Mutating a nanobody against a Moraxellaceae DUF2190 family protein

The target, a DUF2190 family protein from Moraxellaceae, or possibly one domain of it: MANTTKSAIVAVTMLAMSELIGNRFVSAKGKQATADDPIFGIVPVDAKQGESVAVEILGVGIVESGGAIERGDKVGSDAQGCAVKSETGQFIALSSASGANEPVKVLLR

The starting nanobody: QVQLVESGGGLVQPGRSLRLSCAASGYISKKSKMAWYRQAPGKQRELVASILGEEYPNYADSVKGRFTISRDNGKNTVYLQMNSLKPEDTAVYYCNVNSRDYWGQGTQVTVSS

The two are predicted to dock like this:
Amino acid sequence: MANTTKSAIVAVTMLAMSELIGNRFVSAKGKQATADDPIFGIVPVDAKQGESVAVEILGVGIVESGGAIERGDKVGSDAQGCAVKSETGQFIALSSASGANEPVKVLLR
Amino acid sequence: QVQLVESGGGLVQPGRSLRLSCAASGYISKKSKMAWYRQAPGKQRELVASILGEEYPNYADSVKGRFTISRDNGKNTVYLQMNSLKPEDTAVYYCNVNSRDYWGQGTQVTVSS
């Protein structure tokens, strides 16, 4: 069965300013995002402080959930850089999570 | 409570292959993140590969094209197929679940001529 869905992801290189855990949000300061941080993008792999890492900034990204999310919810970061439902969230969930520590697709714009 | 047991390590010559396995006991969501980390003597533990659910693998640059992470949802097991092994791959390899919450005890991989 063929799946023809396309997603475009733009990534930029960023210097990790702290240890980063993969599949979580990163802030514009290069640190793991916390609650209410302006989010720069998604880091797909772990990085140590001082390492260069590709950060996904545009397209459909995959982020680890911090709690239950429904498709269509606005999402932002929790205290650990995981995606949570947030009325002020920057991104829209394109898939659901039944609880924490699951993949959720988010639209990065 | 989750216990992780790694296996499949050993001594091999450069250019050969190994397949690591990590069996989990206890409940683990089929959508959870599982990963392999490694630690060489005197170095910090580093990510080798991760898979979030079954569909979203990621690899450290040093292993891309040589290593493959995979997961068997029916057996709560994650695998690391390691091809074209190099001496710099020598390390203790650790299995991990939910980023850094659960760790195994490690399995030694030594690549030496």
């Amino acid at each position: 069965m063929a799946n023809t869905t396309k997603s475009a992801i733009v990534a930029v290189t960023m210097l990790a300013m702290s240890e980063l855990i993969g599949n979580r949000f990163v802030s514009a300061k290069g640190k793991q995002a916390t609650a209410d941080d302006p989010i720069f993008g998604i880091v797909p792999v772990d990085a140590k402080q001082g390492e260069s890492v590709a950060v996904e900034i545009l397209g459909v990204g995959i982020v680890e959930s911090g709690g239950a999310i429904e498709r269509g919810d606005k999402v932002g970061s929790d205290a650990q850089g995981c995606a949570v439902k947030s009325e002020t969230g920057q991104f829209i969930a394109l898939s659901s999570a039944s609880g924490a520590n699951e993949p959720v697709k988010v639209l990065l714009r | 409570q989750v216990q992780l047991v790694e296996s499949g390590g050993g001594l091999v010559q450069p250019g050969r292959s190994l397949r690591l396995s990590c069996a989990a006991s206890g409940y683990i969501s089929k959508k959870s993140k599982m990963a392999w980390y490694r630690q060489a003597p005197g170095k910090q533990r580093e990510l080798v590969a991760s898979i979030l659910g079954e569909e979203y693998p990621n690899y450290a640059d040093s292993v891309k094209g040589r290593f493959t992470i995979s997961r068997d949802n029916g057996k709560n097991t994650v695998y690391l197929q390691m091809n074209s092994l190099k001496p710099e791959d020598t390390a203790v390899y650790y299995c991990n679940v939910n980023s850094r919450d659960y760790w195994g005890q490690g399995t030694q991989v030594t690549v030496s001529s």

Residues are numbered sequentially along each chain, not by an antibody scheme. At the start, the binder's Lys31, Leu52, Tyr56 and Asn98 gathered around a target strand carrying Asn101, Glu102 and Pro103. Binder Lys33 hydrogen-bonded to the backbone of target Gly22, while framework Tyr37 and Leu47 met target Asp46. Every structure and every effect on binding described here was predicted by a model, not measured. Each trial mutated the best binder so far, called the baseline.

1. Ser32 to Gly removed a CDR1 side chain that grazed target Asn101. The mutation was predicted to be harmless, and the baseline stayed. Gly32 made a backbone-to-backbone hydrogen bond with Asn101, suggesting that the serine hydroxyl had contributed little.

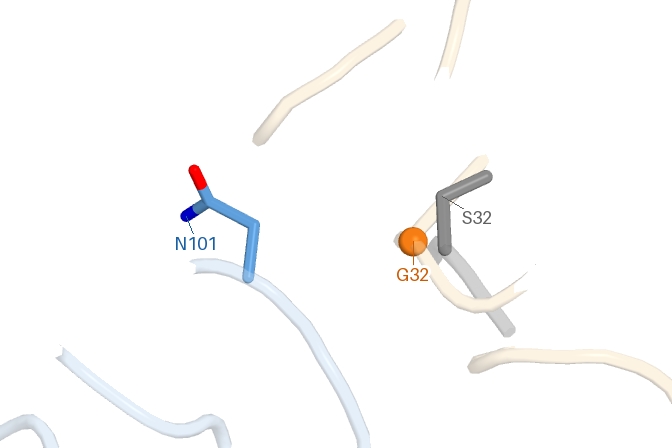
Ser32 to Gly beside target Asn101, with the old side chain in gray, the new in orange and target residues in blue. In every panel, a dashed line is a polar contact in that particular model; the discussion ignores those that don't recur across predictions.

2. Ser29 to Ile came with Asn58 to Asp. Ser29 had brushed target Glu102, while Asn58, in CDR2, lay against target Pro44 and Val45 and hydrogen-bonded to the Pro44 backbone. The pair came out behind in the prediction and was dropped. No reliable pose emerged. A carboxylate near target Asp46 may have been repelled, but neither mutation was tested alone.

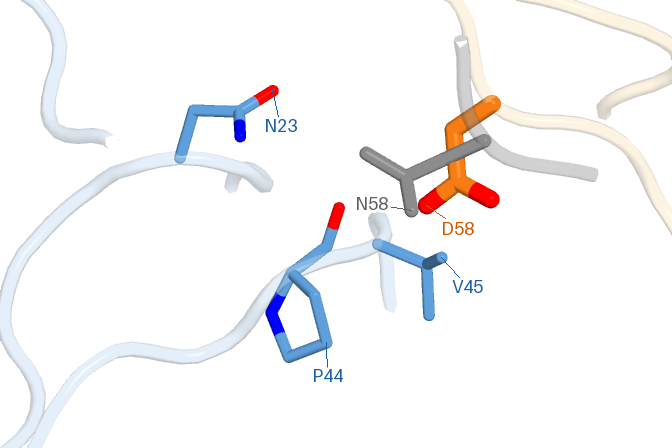
Asn58 to Asp, with target Asn23, Pro44 and Val45.

3. Ser32 to Tyr was combined with Tyr56 to Thr. The serine had only skimmed target Asn101, whereas Tyr56 rested on target Ile62 and Pro103. The modelled interaction got weaker, and both were discarded. The binder could not be placed with confidence. Threonine probably covered that hydrophobic patch poorly, though Tyr32 could also have been responsible.

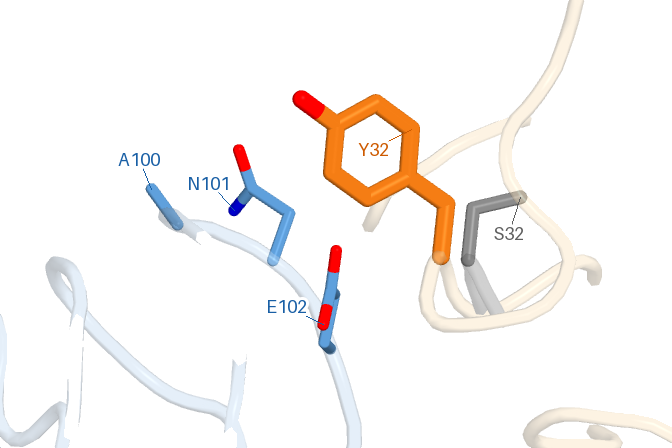
Ser32 to Tyr, overlaid on the earlier pose, with target Ala100, Asn101 and Glu102.

4. Ser32 to Ala took away just the hydroxyl from the residue grazing target Asn101. The prediction came out about level, so serine remained. Ala32 was equally peripheral, but the pose shifted. Binder Lys33 left target Gly22 for a salt bridge with Glu64 and a backbone hydrogen bond with Asn101, also approaching the like-charged Arg24. Binder Tyr37 lost its hydrogen bond to target Asp46. Gains and losses apparently balanced.

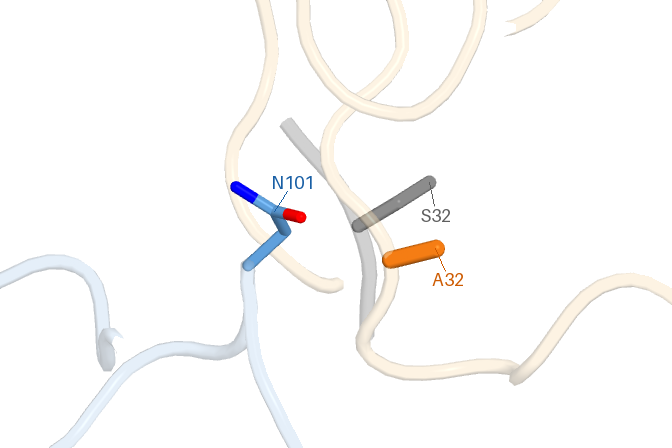
Ser32 to Ala beside target Asn101.

5. Lys31 to Trp replaced a CDR1 side chain lying against target Glu102 and Pro103. This was predicted to be harmful and was not kept. The model found no dependable pose, perhaps because a rigid indole could not settle where a flexible chain had.

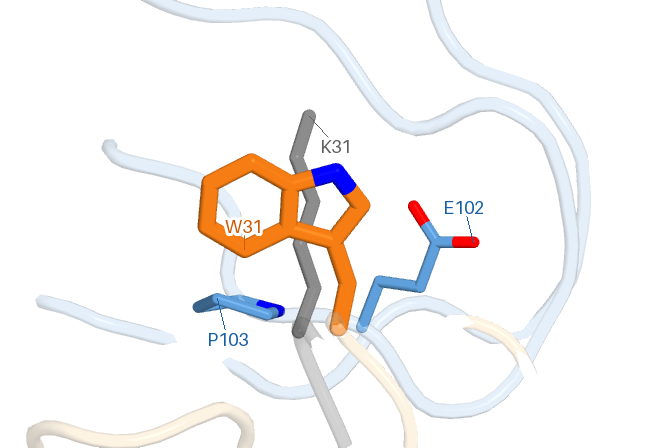
Lys31 to Trp, with target Glu102 and Pro103.

6. Tyr56 to Trp enlarged the ring resting on target Ile62 and Pro103. The variant came out behind in the prediction, so tyrosine stayed. Its placement was uncertain; the patch may not accommodate a double ring.

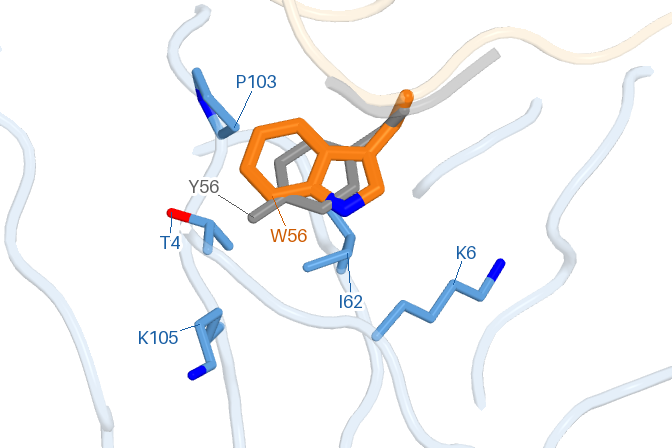
Tyr56 to Trp, with nearby target residues including Ile62 and Pro103.

7. Asn58 to Arg exchanged the amide contacting target Pro44 and Val45 for a long, positive side chain. The modelled interaction got stronger, and this became the baseline. Arg58 formed a salt bridge with target Asp46, and the pose shifted. Binder Lys33 traded target Gly22 for a salt bridge with Glu64, near Arg24. Binder Lys31 left target Pro103 and hydrogen-bonded to the Ser96 backbone, while binder Tyr37 lost its bond to Asp46. Since a similar Lys33 rearrangement had brought no net gain in trial 4, the Arg58 charge pair was the likelier cause.

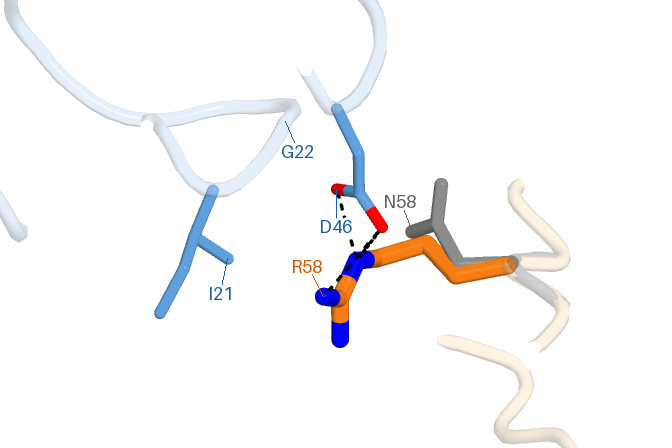
Asn58 to Arg, with the old binder overlaid on the new pose, near target Ile21, Gly22 and Asp46.

8. Lys31 to Glu reversed the charge of a residue that now touched target Glu102 and bonded to the Ser96 backbone. The prediction hardly moved, and lysine was retained. Glu31 lost that bond but lay against Glu102 and Pro103. A slender, flexible shape seemed to matter more here than charge.

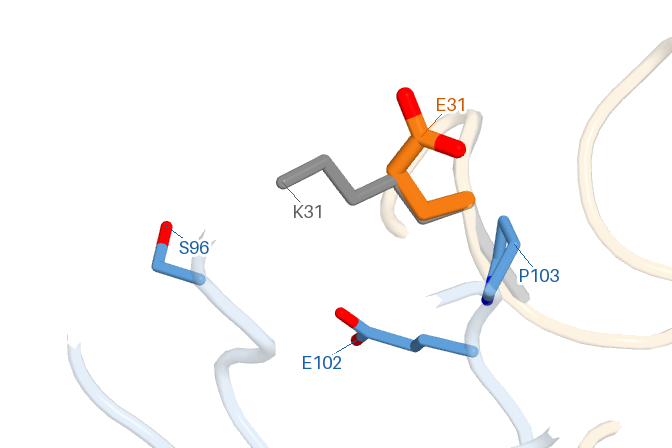
Lys31 to Glu, with target Ser96, Glu102 and Pro103.

9. Tyr56 to Phe and Arg58 to Met were made together, altering the ring on target Ile62 and Pro103 and the partner of target Asp46. The variant came out far behind in the prediction and was set aside. No credible pose remained. Methionine cannot form a salt bridge, but this trial alone could not separate the two mutations.

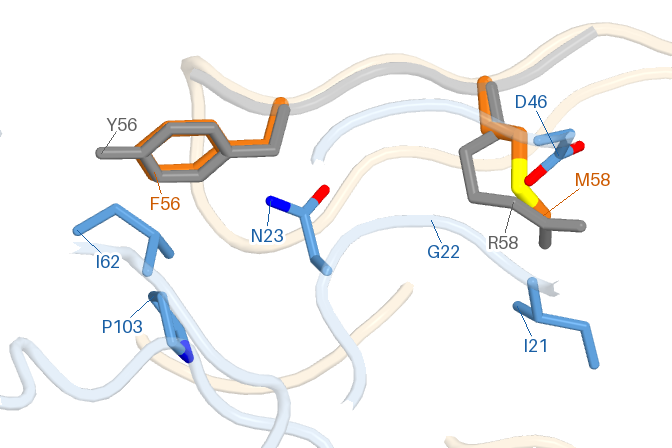
Arg58 to Met and Tyr56 to Phe, overlaid on the earlier pose, with target residues including Asp46, Ile62 and Pro103.

10. Tyr56 to Phe, on its own, removed the hydroxyl from the ring over target Ile62 and Pro103. It was predicted to be harmless, leaving the baseline unchanged. Phe56 kept both contacts, so the ring was probably what counted. That pointed to Met58 as the problem in trial 9.

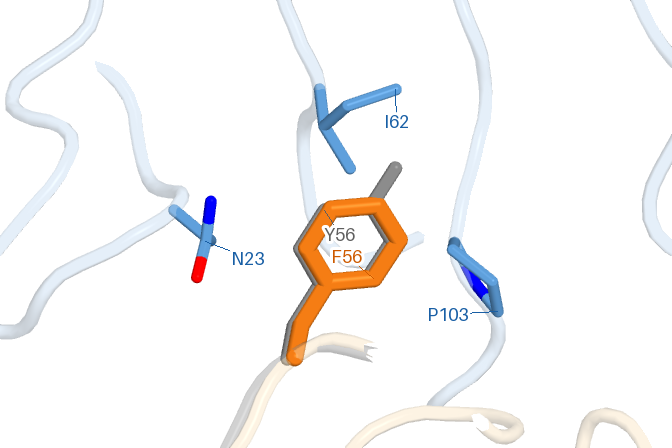
Tyr56 to Phe, with target Asn23, Ile62 and Pro103.

11. Arg58 to Phe was paired with Ser99 to Asn in CDR3. Arg58 had held the salt bridge to target Asp46, and Ser99 had just reached target Asn101. The modelled interaction became much weaker, and neither was kept. The pose was unreliable. Losing the charge pair was a plausible cause, although Asn99 may have contributed.

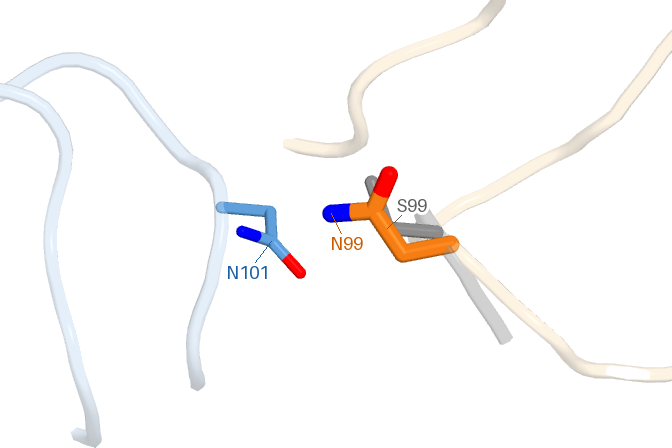
Ser99 to Asn, overlaid on the earlier pose, beside target Asn101.

12. Ser32 to Arg accompanied Leu52 to Val. Ser32 had lightly touched target Asn101 and Glu102, while Leu52, in CDR2, nestled among target Glu64, Asn101, Glu102 and Pro103. Together they were predicted to be very harmful and were dropped. The model could not settle on a pose. Valine may have been too short to fill this central spot, but its effect was not separated from arginine's.

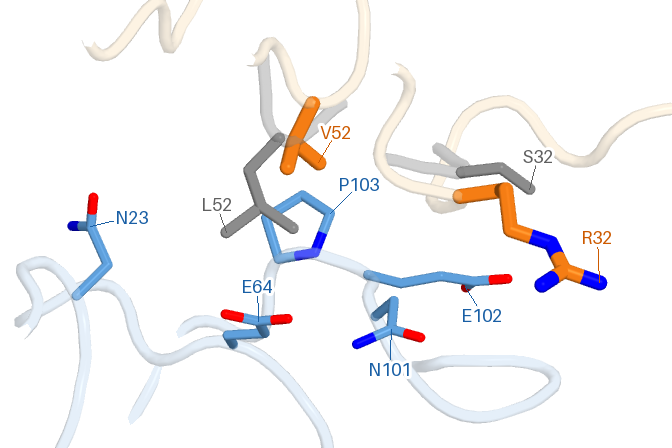
Ser32 to Arg and Leu52 to Val, overlaid on the earlier pose, with target residues including Glu64, Glu102 and Pro103.

13. Arg58 to Leu put a hydrocarbon in place of the salt-bridge partner of target Asp46. It fell far behind in the prediction, and arginine stayed. Again there was no trustworthy pose. This single mutation supported the inference from trials 9 and 11 that a nonpolar side chain is a poor neighbour for that carboxylate.

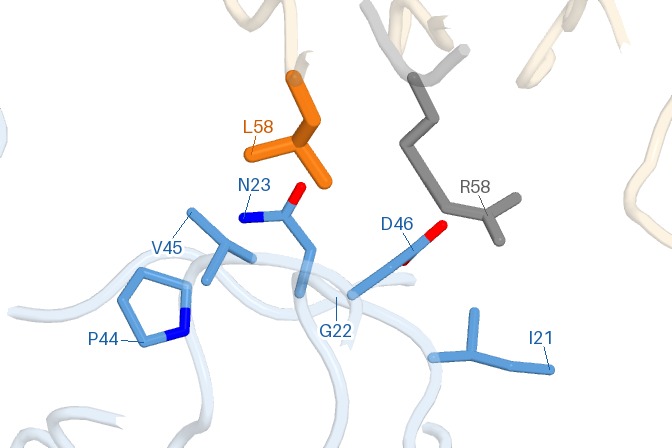
Arg58 to Leu, with target residues including Ile21, Val45 and Asp46.

14. Leu52 to Trp added bulk at the position touching target Glu64 and Asn101 through Pro103. The modelled interaction weakened sharply, so leucine was retained. The binder had no convincing placement, most likely because the indole crowded a space that leucine already filled.

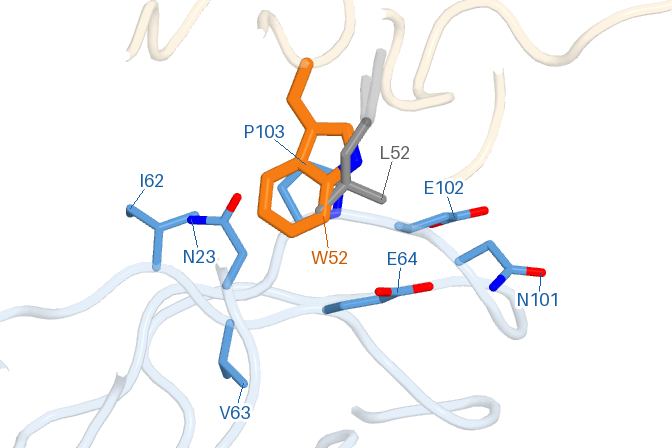
Leu52 to Trp, with target residues including Glu64, Asn101, Glu102 and Pro103.

15. Asn98 to Gln lengthened by one methylene a CDR3 residue that grazed target Ala100 and Asn101. This was predicted to be very harmful and was discarded. No firm pose was found, and such slight original contacts did not explain so large a loss.

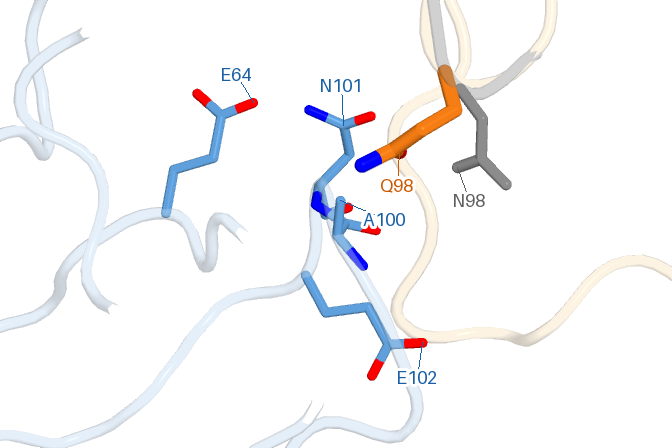
Asn98 to Gln, overlaid on the earlier pose, with target Glu64, Ala100, Asn101 and Glu102.

16. Ser32 to Trp came with Tyr59 to Phe. Ser32 had skimmed target Asn101 and Glu102, and Tyr59, in CDR2, had brushed target Asp46. The pair came out far ahead in the prediction and became the baseline. Trp32 lay against Glu102 and hydrogen-bonded to it, while Phe59 still only brushed Asp46. Binder Tyr56 also gained contact with target Asn23, and binder Asn98 a hydrogen bond to target Asn101. An indole offers both a broad face and an NH donor, which could suit a glutamate, but neither mutation was isolated.

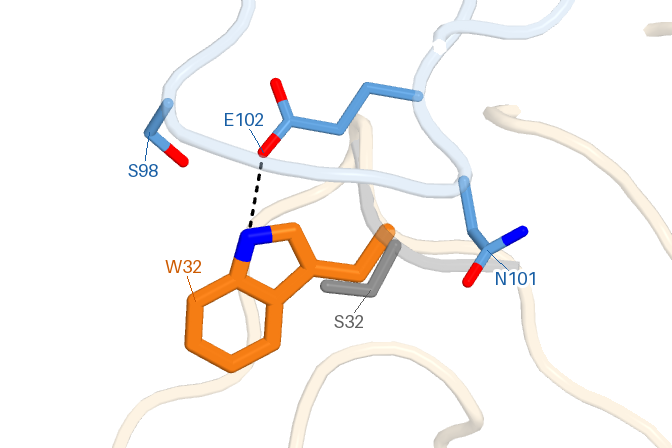
Ser32 to Trp, with target Ser98, Asn101 and Glu102.

17. Phe59 to Tyr, a reversal, was combined with Arg100 to Ser in CDR3. The old residues had made glancing contacts with target Asp46 and Ser98, respectively. The modelled interaction got weaker, so the baseline stood. Neither new residue touched the target consistently, and binder Asn98 lost its hydrogen bond to target Asn101. Phe59, Arg100 or both may have helped indirectly.

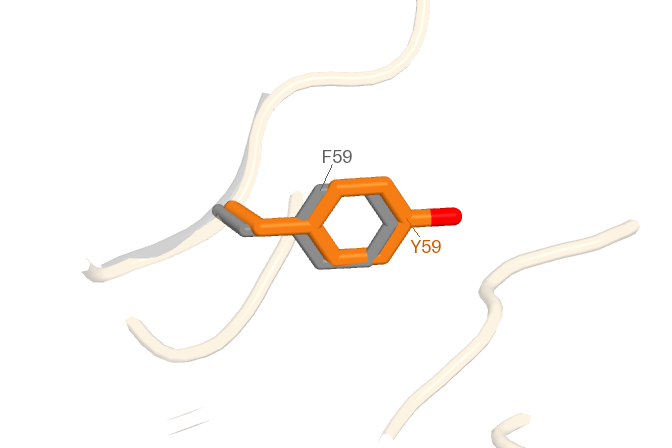
Close-up of Phe59 to Tyr, with no target residue near enough to be drawn.

18. Asn98 to Pro replaced the amide now resting against and hydrogen-bonded to target Asn101. The mutation was predicted to be helpful and was carried forward. Pro98 only grazed Asn101, so the contacts did not explain the gain. Proline may have steadied CDR3 in a suitable shape, which glutamine would not have done.

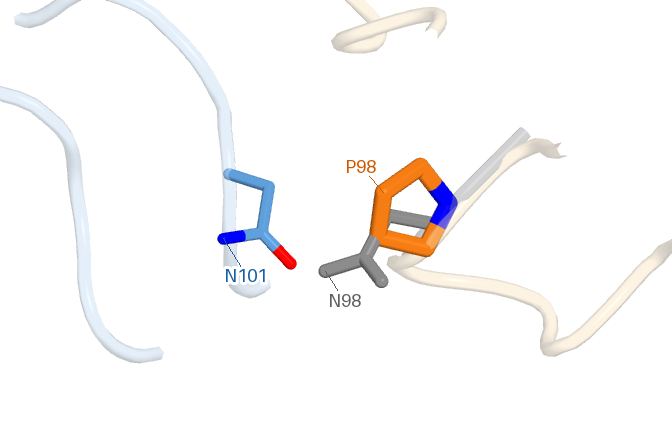
Asn98 to Pro beside target Asn101.

The best design overall carried Ser32 to Trp, Asn58 to Arg, Tyr59 to Phe and Asn98 to Pro. It came out far ahead of the start in the prediction, with a confidently modelled interface.

Its sequence: QVQLVESGGGLVQPGRSLRLSCAASGYISKKWKMAWYRQAPGKQRELVASILGEEYPRFADSVKGRFTISRDNGKNTVYLQMNSLKPEDTAVYYCNVPSRDYWGQGTQVTVSS

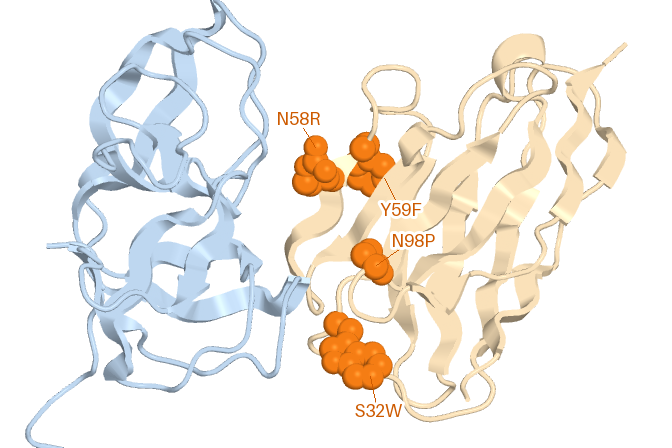
The final complex, with the target in pale blue, the binder in pale orange and side chains that differ from the start as orange spheres.

The predictions favored a binder that pairs charges with the target's acidic residues and fits snugly around target Asn101 to Pro103. Binder position 58 preferred arginine, reaching target Asp46 and lying against Ile21. In the final model, binder Lys33 also paired with target Glu64 and binder Asp61 with target Lys48, though neither position was mutated. The central packing came from binder Leu52 and a single aromatic ring at 56, tyrosine or phenylalanine, over target Ile62 and Pro103.

Around that core, the predictions favored Trp32 against target Glu102, introduced together with Phe59, and proline at binder position 98. Binder position 31 accepted a flexible side chain of either charge. The substitutions to avoid, on these predictions, were nonpolar residues at binder position 58, tryptophan at 31, 52 or 56, and glutamine at 98. Aspartate at 58 and smaller residues at 52 or 56 also looked unfavorable, but were only tried alongside other mutations.